The binder covers a surface formed by strands, helices and loops of the Rep endonuclease domain of Para-Rep C1, a CRESS-DNA virus Rep protein from Faba bean necrotic yellows C1 alphasatellite. The strands present Val7 beside the polar Thr9, Glu33, His39 and Gln41. The helical side runs from Glu74 through Tyr78 to an acidic edge at Glu82 and Glu83, followed by Thr84.

Target sequence: MACSNWVFTRNFQGALPLLSFDERVQYAVWQHERGTHDHIQGVIQLKKKARFSTVKEIIGGNPHVEKMKGTIEEASAYVQKEETRVAGPWSYGDL

The binder is an antibody Fv with the starting sequence: VH: EVQLVQSGAEVKKPGESLKISCKGSGYTSDFNEMGWVRQMPGKGLEWMGMIKEYFNVAYYSEKFKVQVTISADKSISTAYLQWSSLKASDTAMYYCARFTFLSTDGLFYWGQGTLVTVSS VL: DIVMTQTPLSLSVTPGQPASISCRSSQSLVTSSGNTLLHWYLQKPGQSPQLLIYEVSNRASGVPDRFSGSGSGTDFTLKISRVEAEDVGVYYCMQTVRPPHTFGQGTKVEIK

Predicted structure:
Amino acid sequence: MACSNWVFTRNFQGALPLLSFDERVQYAVWQHERGTHDHIQGVIQLKKKARFSTVKEIIGGNPHVEKMKGTIEEASAYVQKEETRVAGPWSYGDL
Amino acid sequence: EVQLVQSGAEVKKPGESLKISCKGSGYTSDFNEMGWVRQMPGKGLEWMGMIKEYFNVAYYSEKFKVQVTISADKSISTAYLQWSSLKASDTAMYYCARFTFLSTDGLFYWGQGTLVTVSS
Amino acid sequence: DIVMTQTPLSLSVTPGQPASISCRSSQSLVTSSGNTLLHWYLQKPGQSPQLLIYEVSNRASGVPDRFSGSGSGTDFTLKISRVEAEDVGVYYCMQTVRPPHTFGQGTKVEIK
């Protein structure tokens, strides 16, 4: 199913991945967290609906992605919570 | 409304494994965190850790990091607390506490508790 | 870890009289956005904990207005203006600024 709003997790080891986006992306926000492992958690809003595989390609690094069920405003606030932040948040574009 | 229902009381012997569960319902958000809290008999509350269910990432208090495993199956809205080898000192009441994305609601919901008794 | 210290650890109150509980944290509980993530719970005998006050001073839904919270930074107070029989139990402060979330030791409130 095509969707424009997505939530993602990108696990990593070693150096923090640098994410960059292009004109397909309306808005994204993400931050580095460290629980049982290092990961980037974030949200991404595309200008046009896209399939699962396209969204993973845009984010890079073989992320886990899921369709957003709530609002982009709620999701954006959640992934930016300071409680578990190691680094960031970083953003691209505007809501 | 959000409800958290925990698995029933357990009576175990030292060295046995155990996995207790906390099933949630009534959620209005996908961005939920499930915490686990221990209360030893006659003692206060101790936060053990939590899992960010969507991201499948657990965060532990250092005291519990090697003693338990926190996991979840979000397809059935259930979080788990698991021991590979119980000790008598694990005898306690264990609560789950659900966080919603809305910060004010994330602290309201507690399970009824699961009493774990470990004795020889 | 952020250590939370409650005083007193036990409090015996004549019905209708006020009660006051102090909670101090080893580090500031203020986030970069200015929120202070200090909360108060009551655990009545035989029950799960229930939220009374969140973010220092906001009463949770259904909590009587005789409960009030105050404080800033590292020093916080819960007040009960007139203690009633249903208020007996153990009161805990808790921080959620960063993992591990931590509780105070608890303050047992009983009626004398």

Numbering is sequential along each chain. Binder residues are marked VH or VL, and unmarked residues belong to the target. All structures and binding effects described here are computed predictions, not experimental measurements.

In the starting design, VH Phe31, VH Phe55 and VH Phe101 gather around Tyr78. VH Lys52 and VH Tyr59 engage target Glu33, while VL Ser32 and VL His101 hydrogen-bond to Glu82 and Glu83, respectively. Each variant is made from the running best and compared with it.

Variant 1 combines VH A58P and VH L102K and scores far below the starting design. VH Ala58 makes a backbone hydrogen bond to Thr36, and VH Leu102 only grazes Glu74. Proline lacks an amide hydrogen and lysine adds a charge, but the variant cannot be placed reliably on the target, so the cause of the loss is unresolved.

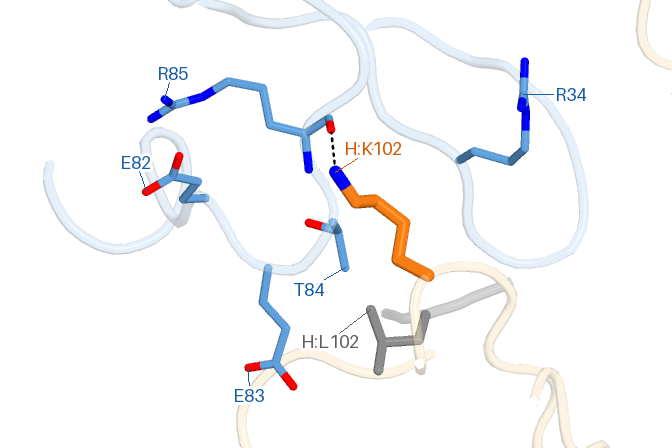
VH L102K near target Arg34 and Glu82 to Arg85, with the old binder laid onto the new pose, the old side chain gray, the new one orange and target residues blue. Dashes in these pictures mark polar contacts in a single prediction; some don't hold up in repeat predictions, and the text doesn't count them.

Variant 2, with VH F31E, VH Y59K and VH F101W, gives a large predicted loss. All three original rings lie against the target: VH Phe31 on Val7, Ala75 and Tyr78, VH Tyr59 on Arg34, Gly35 and Thr84, and VH Phe101 along the helix. No dependable complex emerges. Replacing two of these rings with charged side chains is a plausible cause.

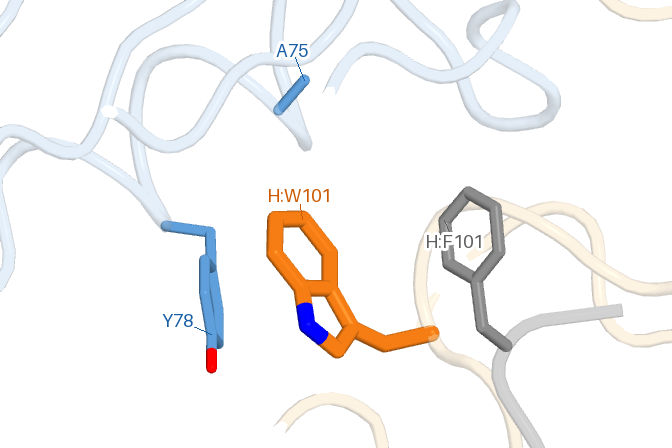
VH F101W near target Ala75 and Tyr78, with the old binder laid onto the new pose.

Variant 3 carries VH V57T and VH F99Q and is predicted to bind more tightly. VH Thr57 keeps the valine's contact with His39, gives up Gly35 and adds a hydrogen bond to Gln41, while nearby VH Tyr59 gains one to His39. VH Gln99 brushes Lys81 and Glu83, where phenylalanine has no stable contact. Threonine offers a hydroxyl on a valine-sized frame, which probably suits these polar strands. Both substitutions are carried forward.

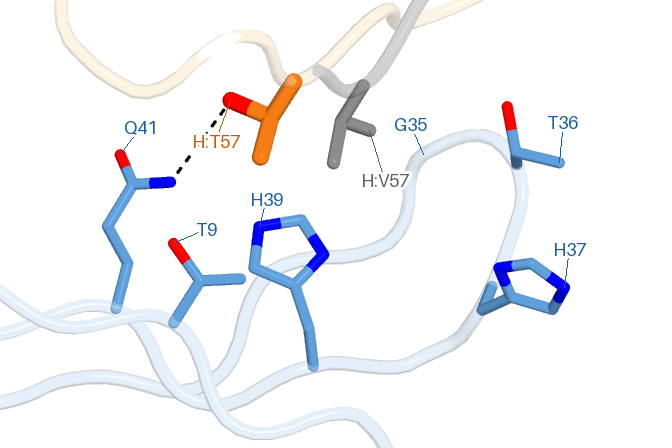
VH V57T with target Thr9, Gly35, His39 and Gln41.

With VH N32W, VH Q99Y and VL T96H, variant 4 ranks lower than the running best. VH Trp32 forms a backbone hydrogen bond to Tyr78 and VL His96 rests against Glu83, but VH Tyr99 makes no lasting contact. Meanwhile VH Glu33 loses its hydrogen bond to Tyr78, and VH Leu102 leaves Ala77 and Tyr78. The three larger side chains may disturb the existing fit around the helix.

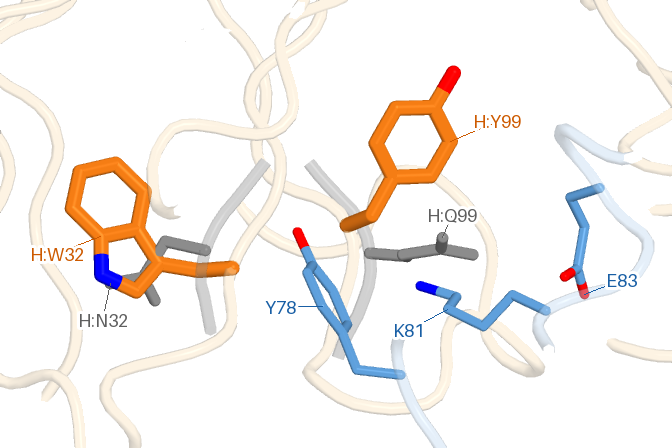
VH N32W and VH Q99Y with target Tyr78, Lys81 and Glu83.

Variant 5 introduces VH T57V, VH L102V and VL T96S, and its predicted affinity is lower. VH Val57 has no hydroxyl to offer Gln41, and the shorter VH Val102 no longer reaches Ala77 and Tyr78. VL position 96 remains at the margin of Glu83. The result supports a role for the threonine hydroxyl, although the lost helix contacts could also contribute.

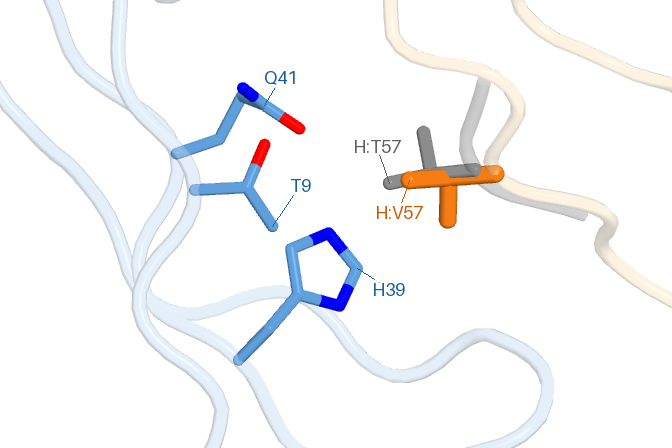
VH T57V with target Thr9, His39 and Gln41.

Variant 6 pairs VH F31L with VH F55L and is predicted to bind far more weakly. In the running best, VH Phe31 covers Glu74, Ala75 and Tyr78, and VH Phe55 sits among Val7, Gln41, Tyr78 and Val79. Leucine is hydrophobic but lacks the broad ring face, so shrinking both may leave Tyr78 poorly enclosed. The modelled complex is too uncertain to confirm this.

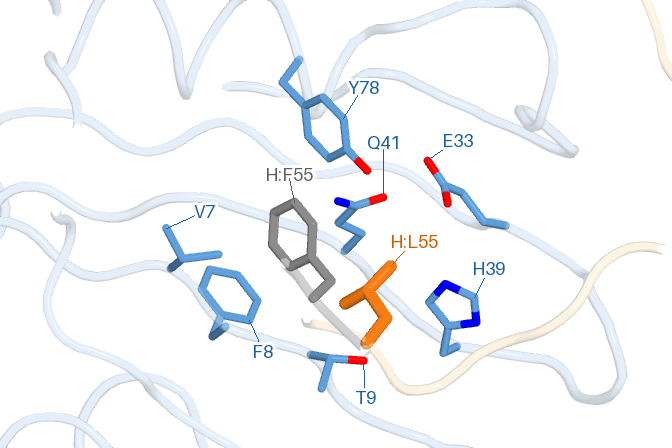
VH F55L with target Val7, Thr9, Gln41 and Tyr78.

In variant 7, VH Y59R and VL S32K bring a large predicted loss, with no well-defined binding orientation. The substitutions remove the VH Tyr59 hydroxyl and ring, which engage target Glu33 and His39, and the VL Ser32 hydroxyl, which bonds to Glu82. Positive charges might seem suited to these glutamates, but long, flexible side chains probably cannot reproduce the original geometry.

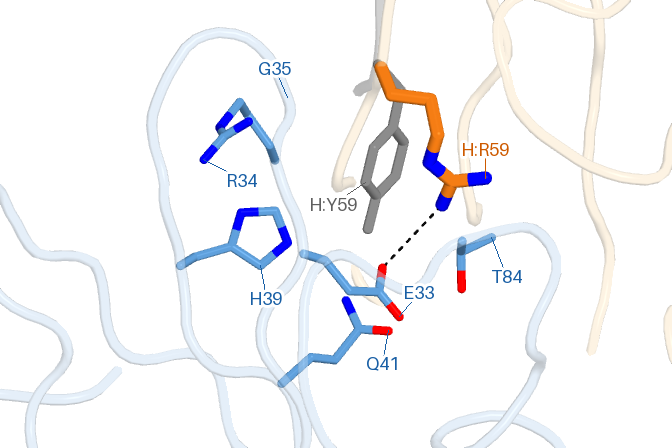
VH Y59R with target Glu33, Arg34, Gly35, His39 and Thr84.

Variant 8, comprising VH M50Q, VH Y54D and VL S32N, scores below the running best. VH Tyr54 lies on Val7 and Lys69 and bonds to the Lys69 backbone, whereas aspartate only skims them and sits near the acidic Glu66. VH Gln50 loses a faint contact with Thr84, and VH Tyr59 loses its bond to target Glu33. VL Asn32 preserves the bonds to Glu82, which makes the VH changes the likelier cause.

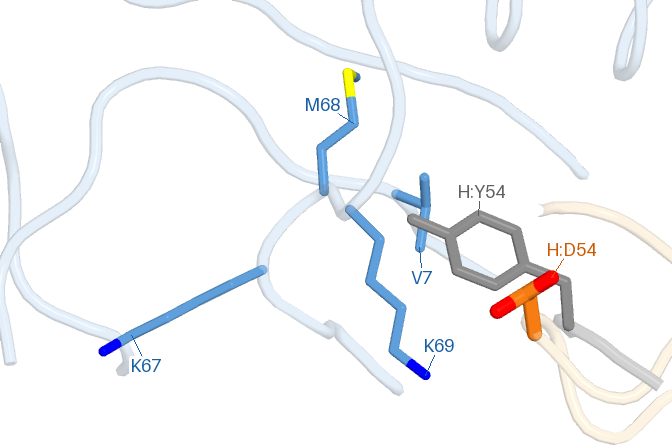
VH Y54D with target Val7, Lys67, Met68 and Lys69.

Variant 9 combines VH M50Q, VH F55L and VL P99T and ranks about level with the running best. VH Leu55 retains contact with Val7, Gln41 and Tyr78, so leucine can occupy this site when VH Phe31 is present. VH Gln50 hydrogen-bonds to Glu83, and VL Thr99 bonds to the backbone of that residue, which proline only grazes. These additions may offset losses such as the bond from VH Glu33 to Tyr78. The substitutions are not retained.

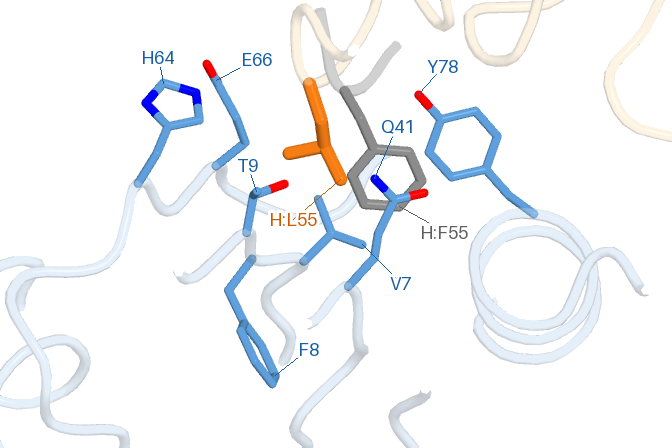
VH F55L with target Val7, Phe8, Gln41 and Tyr78.

For variant 10, with VH D30G, VH T57K, VH Q99Y and VH L107I, predicted affinity is much lower. Beforehand, VH Asp30 contacts Lys69 and VH Thr57 fits against His39 and Gln41, while the other two positions contribute little directly. Lysine may be too long for the threonine site, but without a reliable model of the complex no single substitution can be blamed.

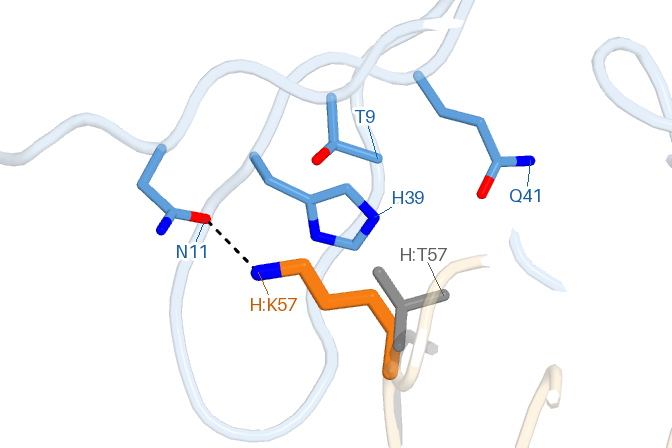
VH T57K with target Thr9, Asn11, His39 and Gln41.

Variant 11 carries VH E33D, VH F101W and VL V97L and scores above the running best. VH Asp33 keeps the hydrogen bond to Tyr78 and the salt bridge to Lys81, adds packing against Tyr78 and, in this model, is no longer close to Glu83. The shorter acid may therefore fit better. VH Trp101 contacts Glu74 as phenylalanine does, and VL Leu97 stays peripheral. All three substitutions enter the running best.

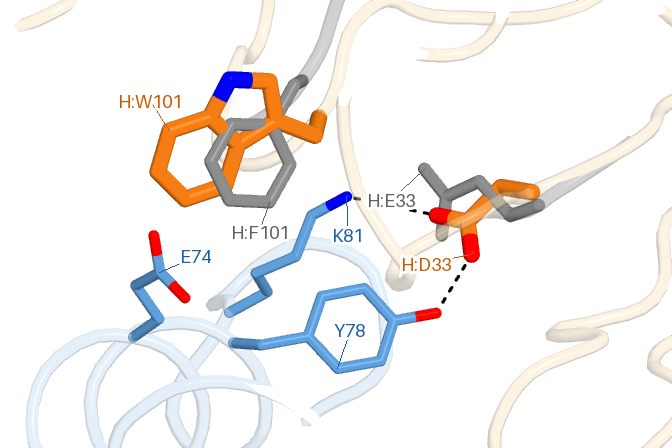
VH E33D and VH F101W with target Glu74, Tyr78 and Lys81.

In variant 12, VH F31I and VL P99N leave predicted affinity essentially unchanged. VH Ile31 holds Glu74 and Tyr78 but loses Ala75. VL Asn99 trades proline's packing on Glu83 for a backbone hydrogen bond, and neighbouring VL Arg98 forms a salt bridge with Glu82. A better-engaged VL loop may balance the reduced VH packing. Neither substitution is kept.

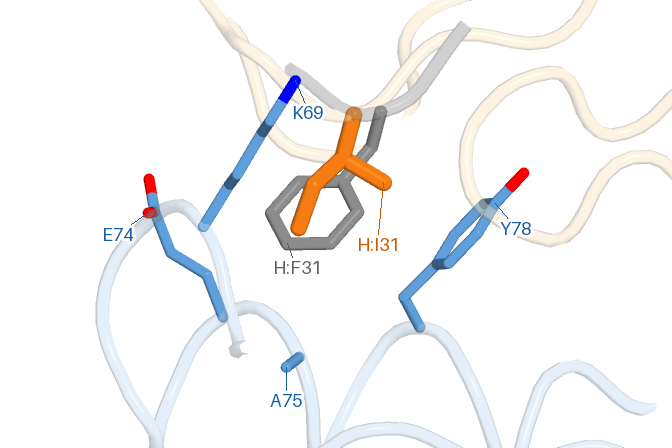
VH F31I with target Lys69, Glu74, Ala75 and Tyr78.

Variant 13 introduces VH A58P, VH L102P, VL T31D and VL P99V and is predicted to bind far more tightly. VL Val99 keeps proline's packing against Glu83 and adds a backbone hydrogen bond to it, plausibly because valine has a free amide hydrogen. The other changes look unfavorable: VH Pro58 loses the bond to Thr36, VH Pro102 leaves Ala77, and VL Asp31 replaces packing on Glu82 with a nearby like charge. The new prolines might stiffen their loops, but the contacts do not explain the size of the gain. All four are carried forward.

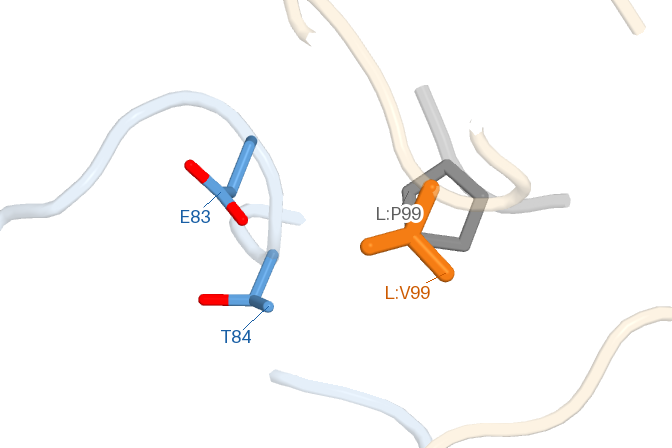
VL P99V with target Glu83 and Thr84.

Variant 14 restores three starting residues through VH P58A, VH W101F and VL L97V and scores on a par with the running best, which stays in place. VH Ala58 recovers its bond to Thr36, either ring at VH position 101 covers Ala77, Tyr78 and Lys81, and VL position 97 remains marginal. Unless their effects cancel, these positions probably account for little of the earlier gains.

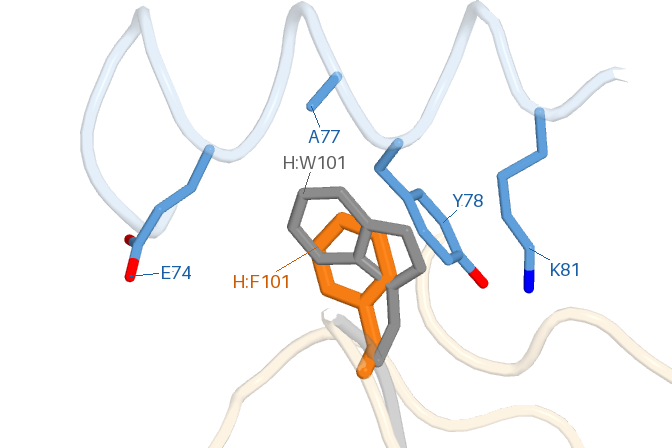
VH W101F with target Glu74, Ala77, Tyr78 and Lys81.

Variant 15, with VH P102K, VH G106P and VL S33K, ranks lower. None of the original residues makes a persistent contact, and of the replacements only VH Lys102 does, through a salt bridge to Glu74. Elsewhere, VH Tyr59 loses a hydrogen bond to Gln41 and VH Lys65 releases Gly35 and Thr36. The new ion pair apparently fails to compensate for these shifts or for altered loop geometry.

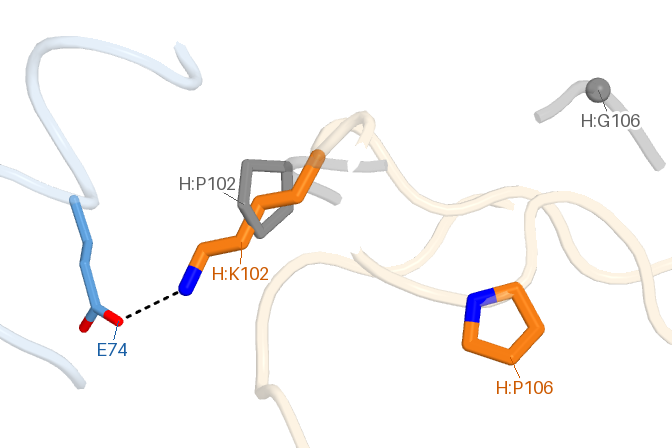
VH P102K and VH G106P with target Glu74.

Variant 16 pairs VH G106P with VH F108Y and shows no clear predicted gain or loss. Neither position engages the target before or after, consistent with the neutral result, and neither change is adopted. The tolerance of VH Pro106 here suggests that it does not by itself explain the loss in variant 15.

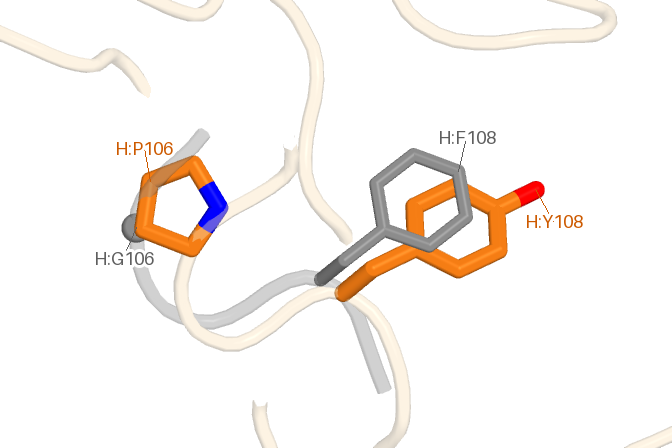
VH G106P and VH F108Y, with no target residue close enough to be drawn.

With VL S33K and VL L97R, variant 17 ranks about the same as the running best and is not carried forward. VL Arg97 turns a glancing contact with Glu82 into a salt bridge, while VL Lys33 stays clear of the target. Charge pairing at this edge may do little more than repay the cost of displacing water.

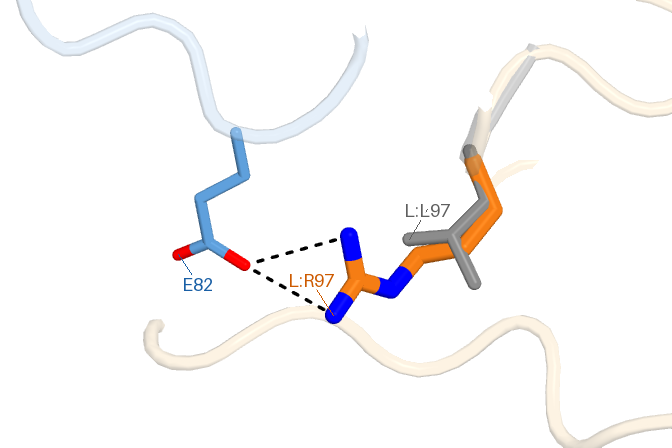
VL L97R with target Glu82.

Variant 18 combines VH F31L and VH F55N and scores far below the running best. VH Leu31 keeps only Tyr78 from a patch that also includes Gly70, Glu74 and Ala75. VH Asn55 hydrogen-bonds to Thr9 and Gln41 but gives up the ring's packing on Val7, Gln41, Tyr78 and Val79. The new polar bonds appear to be a poor exchange for so much buried surface.

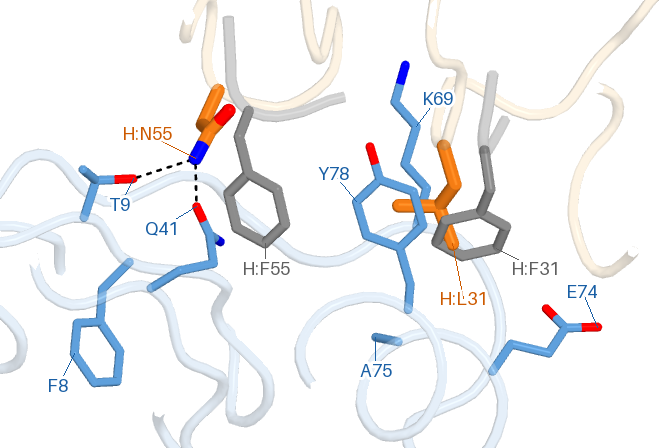
VH F55N and VH F31L with target Thr9, Gln41, Glu74, Ala75 and Tyr78.

The best design overall is variant 13, which ranks far higher than the start and has a confidently predicted interface. It carries E33D, V57T, A58P, F99Q, F101W and L102P in VH, and T31D, V97L and P99V in VL.

Final sequence: VH: EVQLVQSGAEVKKPGESLKISCKGSGYTSDFNDMGWVRQMPGKGLEWMGMIKEYFNTPYYSEKFKVQVTISADKSISTAYLQWSSLKASDTAMYYCARQTWPSTDGLFYWGQGTLVTVSS VL: DIVMTQTPLSLSVTPGQPASISCRSSQSLVDSSGNTLLHWYLQKPGQSPQLLIYEVSNRASGVPDRFSGSGSGTDFTLKISRVEAEDVGVYYCMQTLRVPHTFGQGTKVEIK

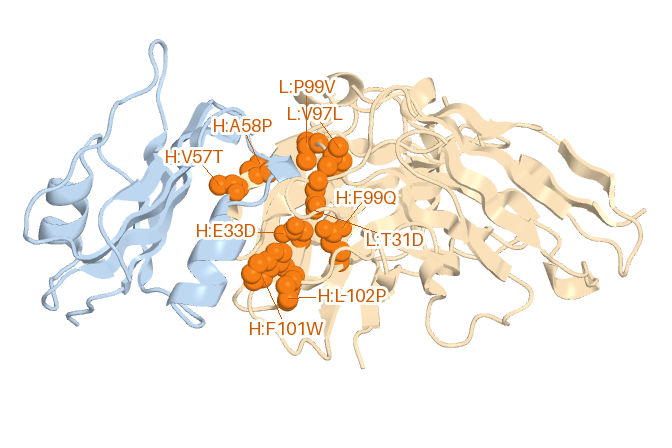
The whole final complex, with the target pale blue, the binder pale orange and the side chains that differ from the start shown as orange spheres.

The predictions favor a binder that surrounds Tyr78 and Val7 with broad hydrophobic side chains, supplied here by VH Phe31, VH Tyr54, VH Phe55 and either phenylalanine or tryptophan at VH position 101. VH Ile31 and VH Leu55 are each tolerated alongside other changes, whereas both variants containing VH Leu31 also alter VH Phe55 and rank far lower.

Around this core, the models favor closely fitted polar groups. VH Thr57 and VH Tyr59 serve His39 and Gln41, the tyrosine joins VH Lys52 at target Glu33, and a short acid at VH position 33 links Tyr78 to Lys81. At the acidic edge, the preferred arrangement is a small hydrogen-bonding residue at VL position 32 for Glu82 and a residue such as valine at VL position 99 whose backbone can pair with Glu83. These preferences are inferred from grouped substitutions.

The predictions argue against placing charges at the aromatic VH positions 31, 54 and 59, shrinking VH Phe31 and VH Phe55 together, or adding bulk jointly at VH positions 32 and 99 and VL position 96. Variants that add salt bridges to Glu74 or Glu82 bring no predicted gain.